# Side-chain swaps in a nanobody against a Bacteroides mobilization protein

Target, a mobilization protein from Bacteroides: MIVEGVTFNEERVRNMKKRDFINTHKNVFFLDRPPEEREKTLSSIYDDIASSGAARQKKDDCIL

Starting nanobody, numbered sequentially along the chain: QVQLVESGGGLVQAGGSLRLSCAASGRPVSDDNMGWFRQAPGKEREFVAVVYSIDGGTDYAHSVKGRFTISRDNAKNTVYLQMNSLKPEDTAVYYCAVALEDGRGRPGWYWGQGTQVTVSS

In silico complex, binder last:
């Protein structure tokens, strides 16, 4: 997943708890904005990665 | 107090490789998120790569993903940037950086003086 020119490792992110992802990355990215905006942006990134993985797996496993 | 000294820059032909080194002192490199940034003439400094202290994971700028590899050697207290398949657009001053907080807990990057990388066509 590419956000603002950065390619995030989706598998690594899916293996992190959401709280750990936010706490790890909020001191690395988006430092030009307030902490609450950073956390909101990181929360959206995590959710987008998590939902894309879940949708992909359900589609692959859907056989009667 | 952490001090960062970059080395390994130079002139290289397009398609070539270089390995940059960042010798750190004052703190173990494993304690902090460590990264590389670069700045080409007339451009803003841009993110290149990071290695995370929590798990040793890495993230990259899209423009270098698959060509560059960040790594760390805790025994030598050194961070590396292996740069392969170099292009003229990779020409820049490369800065090693450490993510620290100021006295008010605000995060920021502290970086060294940089090392010049020039890629000729």
């Amino acid at each position: 997943m590419i956000v603002e020119g950065v390619t995030f490792n989706e598998e690594r992110v899916r293996n992190m708890k959401k709280r750990d992802f936010i706490n790890t990355h909020k001191n690395v990215f988006f430092l030009d904005r307030p902490p609450e905006e950073r956390e909101k942006t990181l929360s959206s990134i995590y959710d987008d990665i998590a939902s894309s993985g879940a949708a992909r797996q359900k589609k692959d496993d859907c056989i009667l | 107090q952490v001090q960062l000294v970059e080395s390994g820059g130079g002139l290289v032909q397009a398609g070539g490789s270089l390995r940059l080194s960042c010798a750190a002192s004052g703190r173990p490199v494993s304690d902090d998120n460590m990264g590389w940034f670069r700045q080409a003439p007339g451009k803003e400094r841009e993110f290149v790569a990071v290695v995370y202290s929590i798990d040793g994971g890495t993230d990259y700028a899209h423009s270098v993903k698959g060509r560059f590899t960040i790594s760390r050697d805790n025994a030598k207290n050194t961070v590396y940037l292996q740069m392969n398949s170099l292009k003229p657009e990779d020409t820049a001053v490369y800065y090693c950086a450490v993510a620290l907080e100021d006295g008010r807990g605000r995060p920021g990057w502290y970086w060294g003086q940089g090392t010049q990388v020039t890629v000729s066509s």

All structures and outcomes here were computed predictions, not measurements, and real binding may differ.

## Glycine 103 to serine

Swapping glycine 103 to serine in the nanobody's CDR3 left predicted binding about unchanged. Neither residue made steady contact with the target, so the added hydroxyl had no apparent partner there. The starting design remained the template, meaning the best design so far, on which each variant was built.

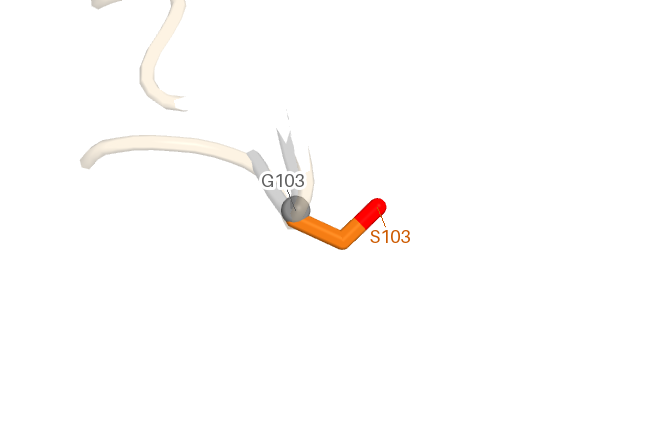
Glycine 103 to serine, with the old residue in gray and the new in orange; target residues, blue in close-ups, were too distant to draw. Throughout, dashed lines are the polar contacts of just the one model drawn; the description keeps to bonds found in a majority of the models.

## Glutamate 101 to alanine

The glutamate 101 to alanine variant, set against the template, was predicted to be a roughly equivalent binder. Glu101 in CDR3 had hydrogen-bonded to target Asn27, whereas alanine made no lasting contact. That bond probably added little, as is common when water can satisfy both partners. The template stayed the same.

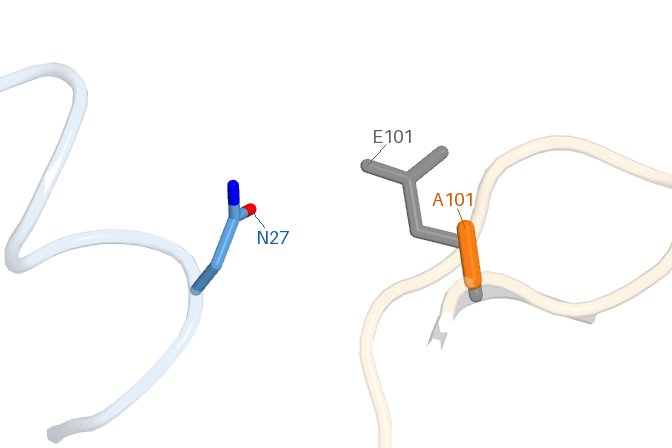
Glutamate 101 to alanine, beside target Asn27.

## Aspartate 55 to glutamate and glycine 57 to aspartate

With aspartate 55 to glutamate and glycine 57 to aspartate, both in CDR2, modelled binding deteriorated versus the template. Asp55 had formed a salt bridge with Arg12 on a target helix, and Gly57 had just grazed the same arginine. The variant could not be placed reliably on the target. Extra negative charge near an arginine might seem attractive, but either the longer acid or the loss of glycine could have upset the loop's fit. Both swaps were dropped.

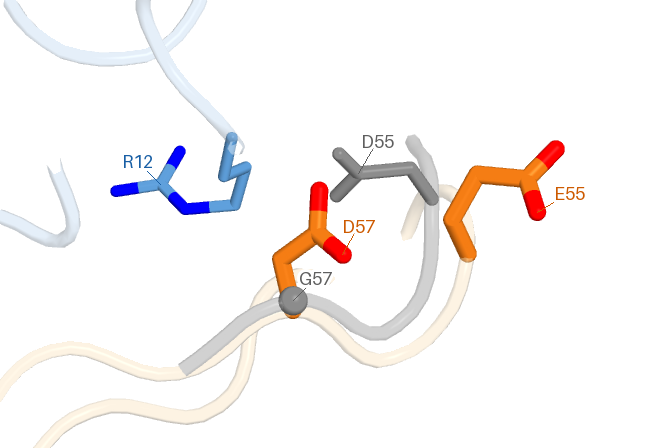
Aspartate 55 to glutamate and glycine 57 to aspartate, with target Arg12.

## Glutamate 101 to glutamine

The glutamate 101 to glutamine variant came out near parity in predicted affinity and was not kept. The neutral amide only brushed target Asn27, where the acid had made a hydrogen bond. As with alanine, this suggested that neither the charge nor the bond mattered much.

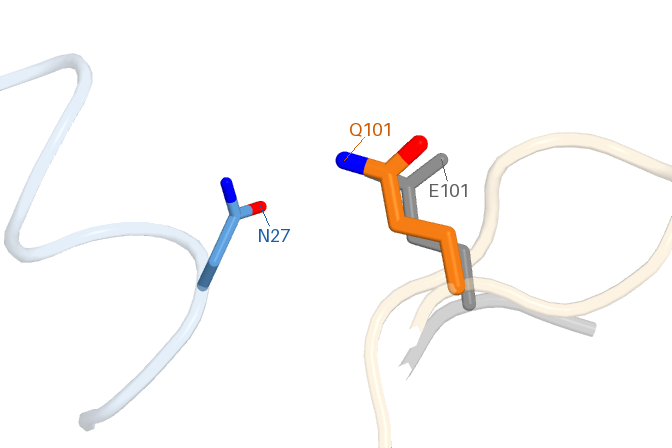
Glutamate 101 to glutamine, beside target Asn27.

## Tryptophan 109 to leucine

Tryptophan 109 to leucine appeared to impair binding in the prediction. Trp109 in CDR3 had rested against Val28 in a target loop and hydrogen-bonded to its backbone. The variant had no dependable pose, but leucine's smaller surface and lack of a side-chain donor offered a plausible reason for the loss. Tryptophan stayed.

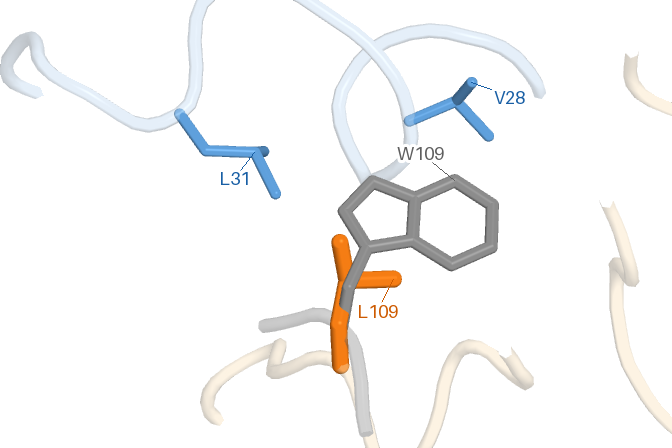
Tryptophan 109 to leucine, laid onto the template's pose, with target Val28 and Leu31.

## Aspartate 55 to glutamate and glycine 57 to glutamate

When it came to aspartate 55 to glutamate with glycine 57 to glutamate, computed binding got worse. The template's salt bridge from Asp55 to target Arg12 gave way to an uncertain arrangement. This pair shared both Glu55 and the loss of Gly57 with the earlier acidic pair, so the two possible causes remained entangled. Neither swap was kept.

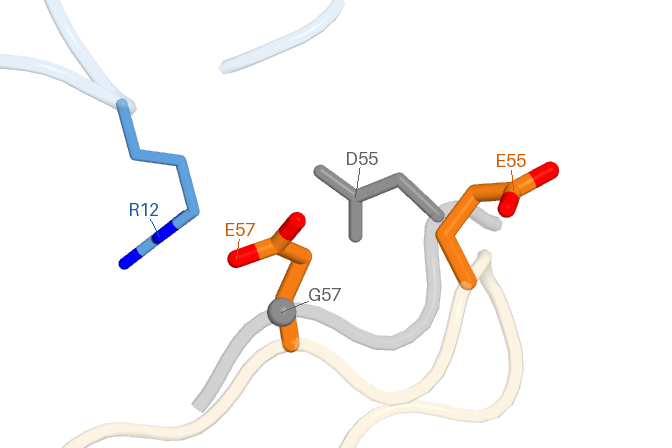
Aspartate 55 and glycine 57 each swapped to glutamate, with target Arg12.

## Glycine 57 to proline and threonine 58 to serine

Swapping glycine 57 to proline and threonine 58 to serine weakened predicted binding. The original CDR2 residues had only skimmed target Arg12 and Asn9, respectively, and the variant's placement was unreliable. Proline may have restricted a backbone that needed glycine's freedom, though the serine could also have contributed. The template was retained.

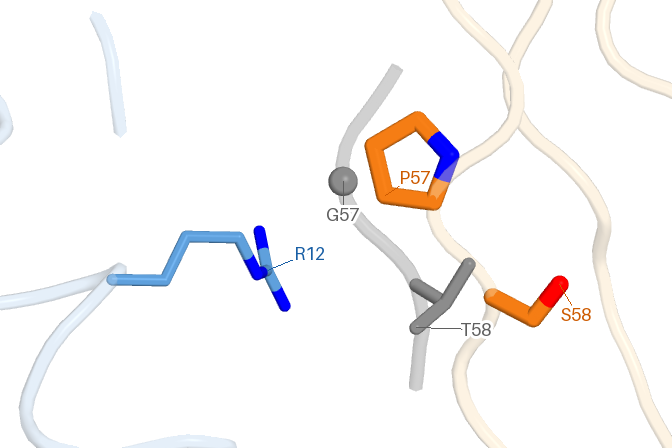
Glycine 57 to proline and threonine 58 to serine, with target Arg12.

## Tyrosine 52 to phenylalanine

Set against the template, the tyrosine 52 to phenylalanine variant was a stronger predicted binder. Tyr52 in CDR2 had lain against target Arg12, Thr24, His25 and Val28, with a hydrogen bond to His25. Phenylalanine gave up that bond and the Thr24 contact but kept the rest. Nearby, nanobody Asp59 gained contact with target Phe29 and lost its salt bridge to target Arg12.

The site seemed to suit a plain aromatic ring, perhaps because burying the hydroxyl cost more than its bond repaid. This variant became the template.

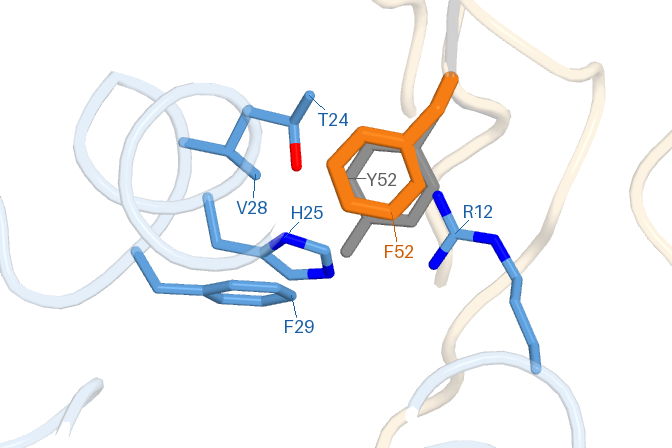
Tyrosine 52 to phenylalanine, among target Arg12, Thr24, His25, Val28 and Phe29.

## Glycine 57 to glutamine

With glycine 57 to glutamine, modelled binding deteriorated sharply. Glycine had made only glancing contact with target Arg12, yet the variant had no trustworthy pose. Because this swap came alone, it pointed to a need for glycine itself, whether for its small size or its backbone flexibility. Gly57 stayed.

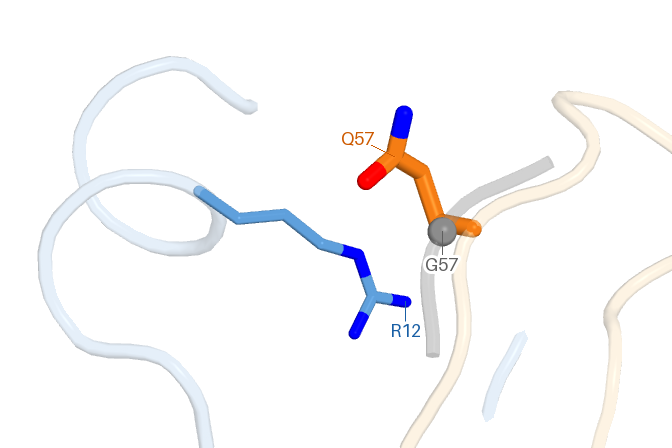
Glycine 57 to glutamine, beside target Arg12.

## Valine 50 to glutamate and phenylalanine 52 to serine

The variant combining valine 50 to glutamate and phenylalanine 52 to serine showed a large loss of predicted affinity. In the template's CDR2, Val50 had touched target Val28 and Phe29, while Phe52 had covered target Arg12, His25 and Val28. No reliable complex emerged. Placing a charge against the hydrophobic patch and removing the ring were both plausible causes, and the pair was discarded.

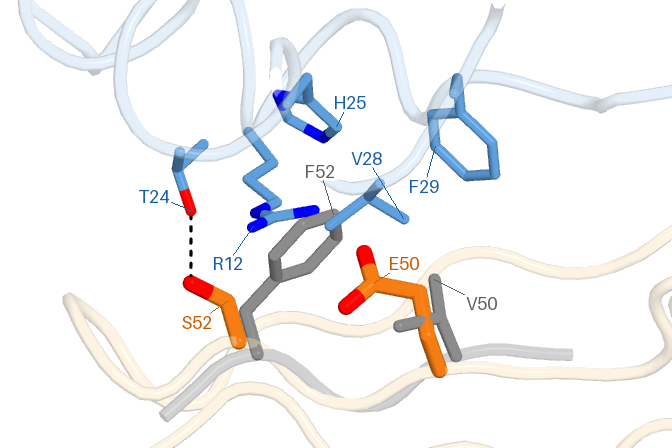
Valine 50 to glutamate and phenylalanine 52 to serine, with target Arg12, Thr24, His25, Val28 and Phe29.

## Tryptophan 109 to isoleucine

Tryptophan 109 to isoleucine appeared to impair computed binding severely. Isoleucine met target Leu31 instead of Val28, and other contacts shifted. Nanobody Asn33 gained hydrogen bonds to target Asn27 and the Thr24 backbone, and nanobody Phe52 reached target Phe29. Meanwhile, nanobody Asp59 lost its bond to the target's Asn9 backbone, and nanobody Pro107 left target Leu31.

Together with the leucine result, this suggested that a smaller aliphatic group could not replace the broad indole against Val28. Trp109 was retained.

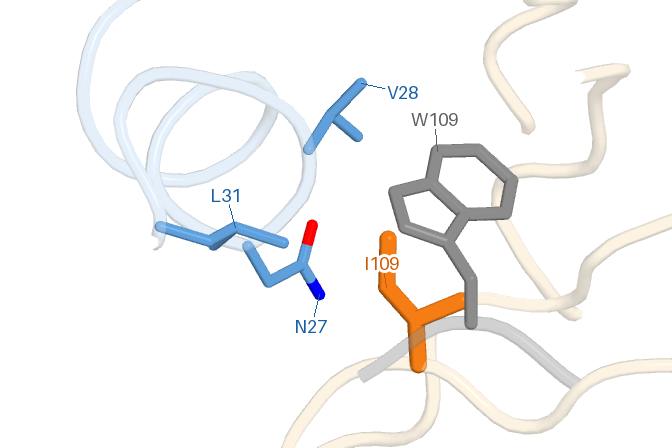
Tryptophan 109 to isoleucine, with target Asn27, Val28 and Leu31.

## Phenylalanine 52 to arginine and proline 107 to serine

For phenylalanine 52 to arginine with proline 107 to serine, predicted binding got much worse. Phe52 had sat against target Arg12, His25 and Val28, and Pro107 in CDR3 against target Asn27 and Leu31. The variant's pose was uncertain. The new arginine may have been repelled by target Arg12, or serine may have loosened CDR3 and its packing. Neither swap went forward.

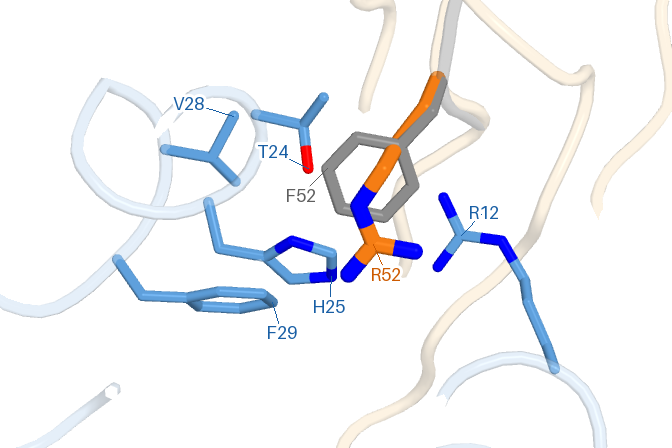
Phenylalanine 52 to arginine, laid onto the template's pose, with target Arg12, Thr24, His25, Val28 and Phe29.

## Aspartate 59 to tyrosine

Swapping aspartate 59 to tyrosine strengthened predicted binding. Asp59 in CDR2 had touched target Phe8 and Phe29 and hydrogen-bonded to target His25 and the Asn9 backbone. Tyrosine fitted against all four of those residues and target Arg12, with hydrogen bonds to Arg12 and His25. Nanobody Val50 lost its contact with target Val28.

The ring probably filled this partly aromatic site better than a short acid, while still offering a polar group to its neighbors. The variant, carrying Phe52 and Tyr59, became the template.

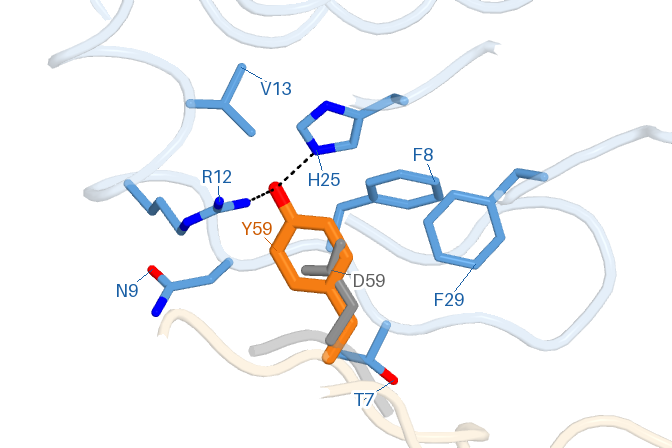
Aspartate 59 to tyrosine, among target residues including Phe8, Asn9, Arg12, His25 and Phe29.

## Glycine 57 to leucine

The glycine 57 to leucine variant was expected to be a far weaker binder than the template. Leucine pressed against target Arg12, which glycine had hardly reached. However, nanobody Phe52 traded its contact with that arginine for target Thr24, and nanobody Tyr59 lost both its bond to the arginine and its contact with target Asn9. The added bulk seemed to disturb better interactions than it supplied, and the swap was dropped.

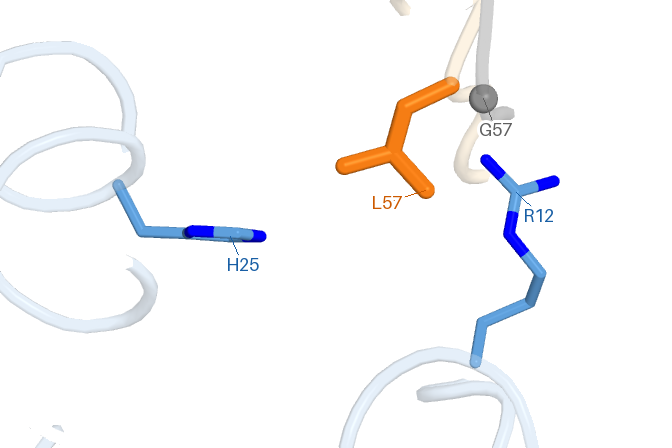
Glycine 57 to leucine, with target Arg12 and His25.

## Arginine 104 to tyrosine

With arginine 104 to tyrosine, modelled binding held about steady. Neither side chain at this CDR3 position engaged the target consistently, which probably explained why trading a charge for a ring mattered so little. The template was unchanged.

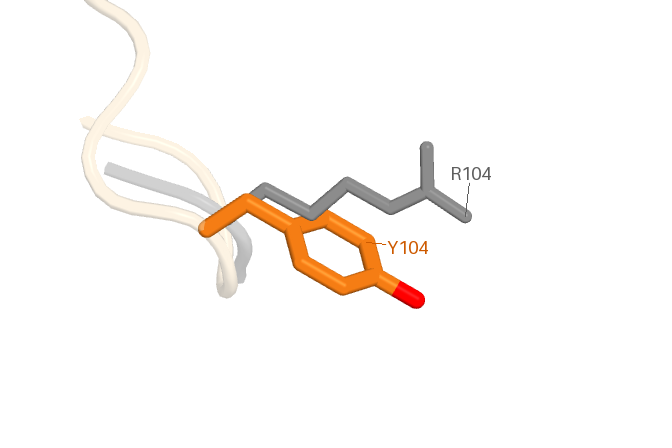
Arginine 104 to tyrosine, with no target residue near enough to draw.

## Phenylalanine 52 to tyrosine

The phenylalanine 52 to tyrosine variant brought a large loss in predicted affinity. Phenylalanine had nestled against target Arg12, His25 and Val28, but restoring the hydroxyl left no dependable pose, even though the starting design had accommodated it. One possible reason was that nanobody Tyr59 now bonded to target His25, and two tyrosines crowded the same spot. Phe52 stayed.

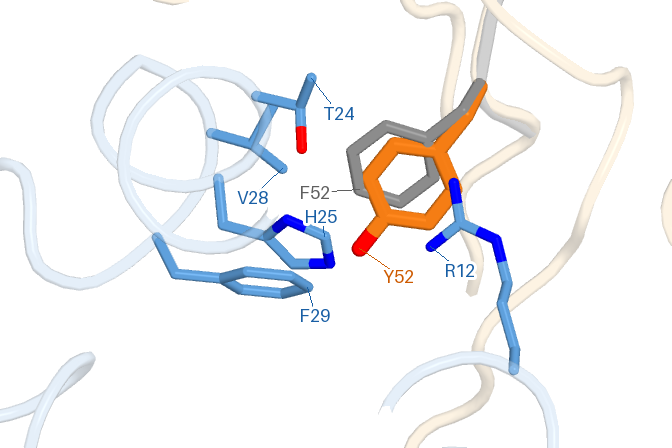
Phenylalanine 52 to tyrosine, laid onto the template's pose, with target Arg12, Thr24, His25, Val28 and Phe29.

## Phenylalanine 52 to glutamine

Phenylalanine 52 to glutamine appeared to impair modelled binding greatly and was not kept. The ring's contacts with target Arg12, His25 and Val28 gave way to an unreliable placement. A flexible polar amide was presumably a poor substitute for a flat nonpolar surface, consistent with the other swaps at this position.

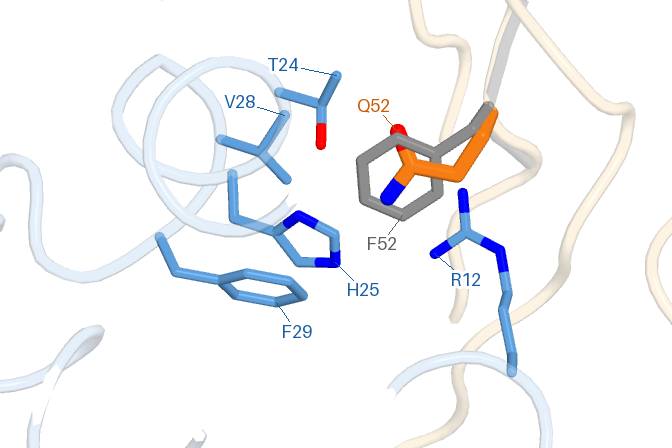
Phenylalanine 52 to glutamine, laid onto the template's pose, with target Arg12, Thr24, His25, Val28 and Phe29.

## Aspartate 55 to phenylalanine

As for aspartate 55 to phenylalanine, computed binding got far worse. The ring lay against target Arg12 and His25, but the salt bridge to Arg12 was gone. Nanobody Phe52 also lost contact with that arginine, and nanobody Tyr59 with target Asn9. The new packing apparently could not repay the lost charge pairing and the disturbance to its neighbors, so Asp55 was retained.

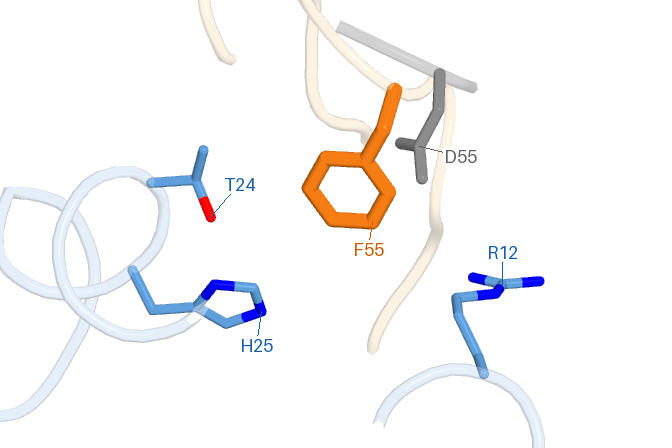
Aspartate 55 to phenylalanine, with target Arg12, Thr24 and His25.

## Glutamate 101 to leucine and glycine 103 to arginine

Swapping glutamate 101 to leucine and glycine 103 to arginine strengthened predicted binding. Leucine rested against target Asn27 in place of glutamate's hydrogen bond, while Arg103, like glycine, found no steady partner on the target. Leucine's packing may have helped, as might an effect of arginine on loop shape or overall charge. Removing the acid alone had done little in the alanine and glutamine variants. Neither new swap was tested separately, so neither could take the credit, and both were carried forward.

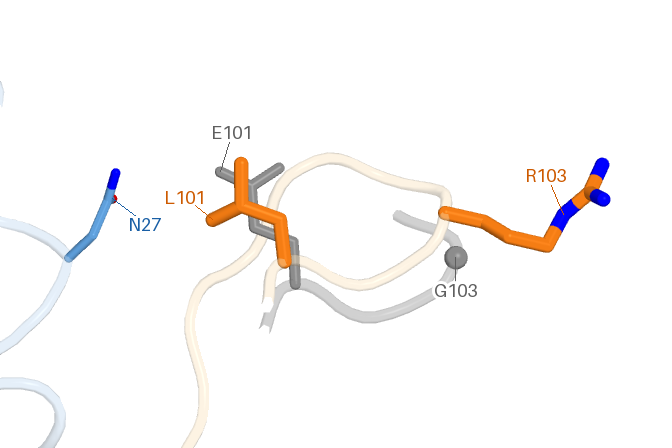
Glutamate 101 to leucine and glycine 103 to arginine, with target Asn27.

## The resulting design

The best design overall carried tyrosine 52 to phenylalanine, aspartate 59 to tyrosine, glutamate 101 to leucine and glycine 103 to arginine. It was predicted to bind far better than the starting nanobody, and its interface was modelled with confidence.

Final sequence: QVQLVESGGGLVQAGGSLRLSCAASGRPVSDDNMGWFRQAPGKEREFVAVVFSIDGGTYYAHSVKGRFTISRDNAKNTVYLQMNSLKPEDTAVYYCAVALLDRRGRPGWYWGQGTQVTVSS

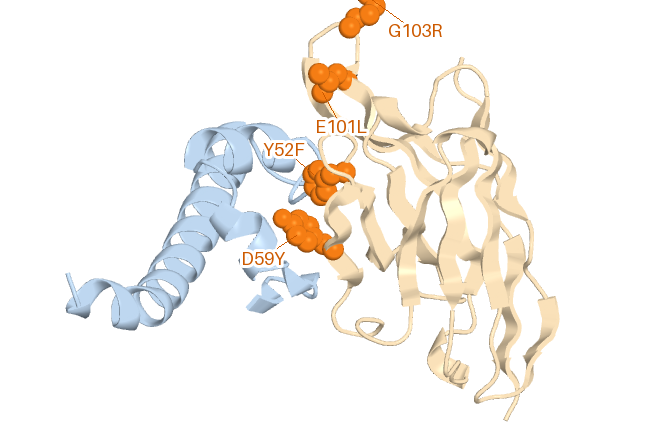
The whole final complex, with the target in pale blue, the nanobody in pale orange and the side chains that differ from the start as orange spheres.

## What the predictions favored

The predictions favored two aromatic CDR2 residues against the target surface around Arg12, His25 and Phe29. Nanobody position 52 did best with phenylalanine's nonpolar ring, and position 59 with a tyrosine that both packed and hydrogen-bonded. Beside them, the preference was for aspartate at 55, paired with target Arg12, and glycine at 57.

In CDR3, the predictions favored tryptophan at 109 against target Val28, along with the combination of Leu101 and Arg103. Nanobody Pro107 met target Asn27, Leu31 and Arg38 but was never swapped alone. Other contacts went untested: Asn33 in CDR1 touched target Val28, framework Phe47 met target Val6 and Phe29, and framework Tyr60 and His62 made backbone hydrogen bonds to target Thr7 and Gly5, respectively.

The predictions argued against adding a side chain at 57, putting polar groups at 52, replacing Asp55 with a bulky ring, or shrinking Trp109 to an aliphatic residue. Acidic swaps at 50 and 55 were also suspect, though seen only in pairs. New contacts alone were not enough, and bulk near target Arg12 was disfavored when it cost the nanobody's Phe52 and Tyr59 their own contacts.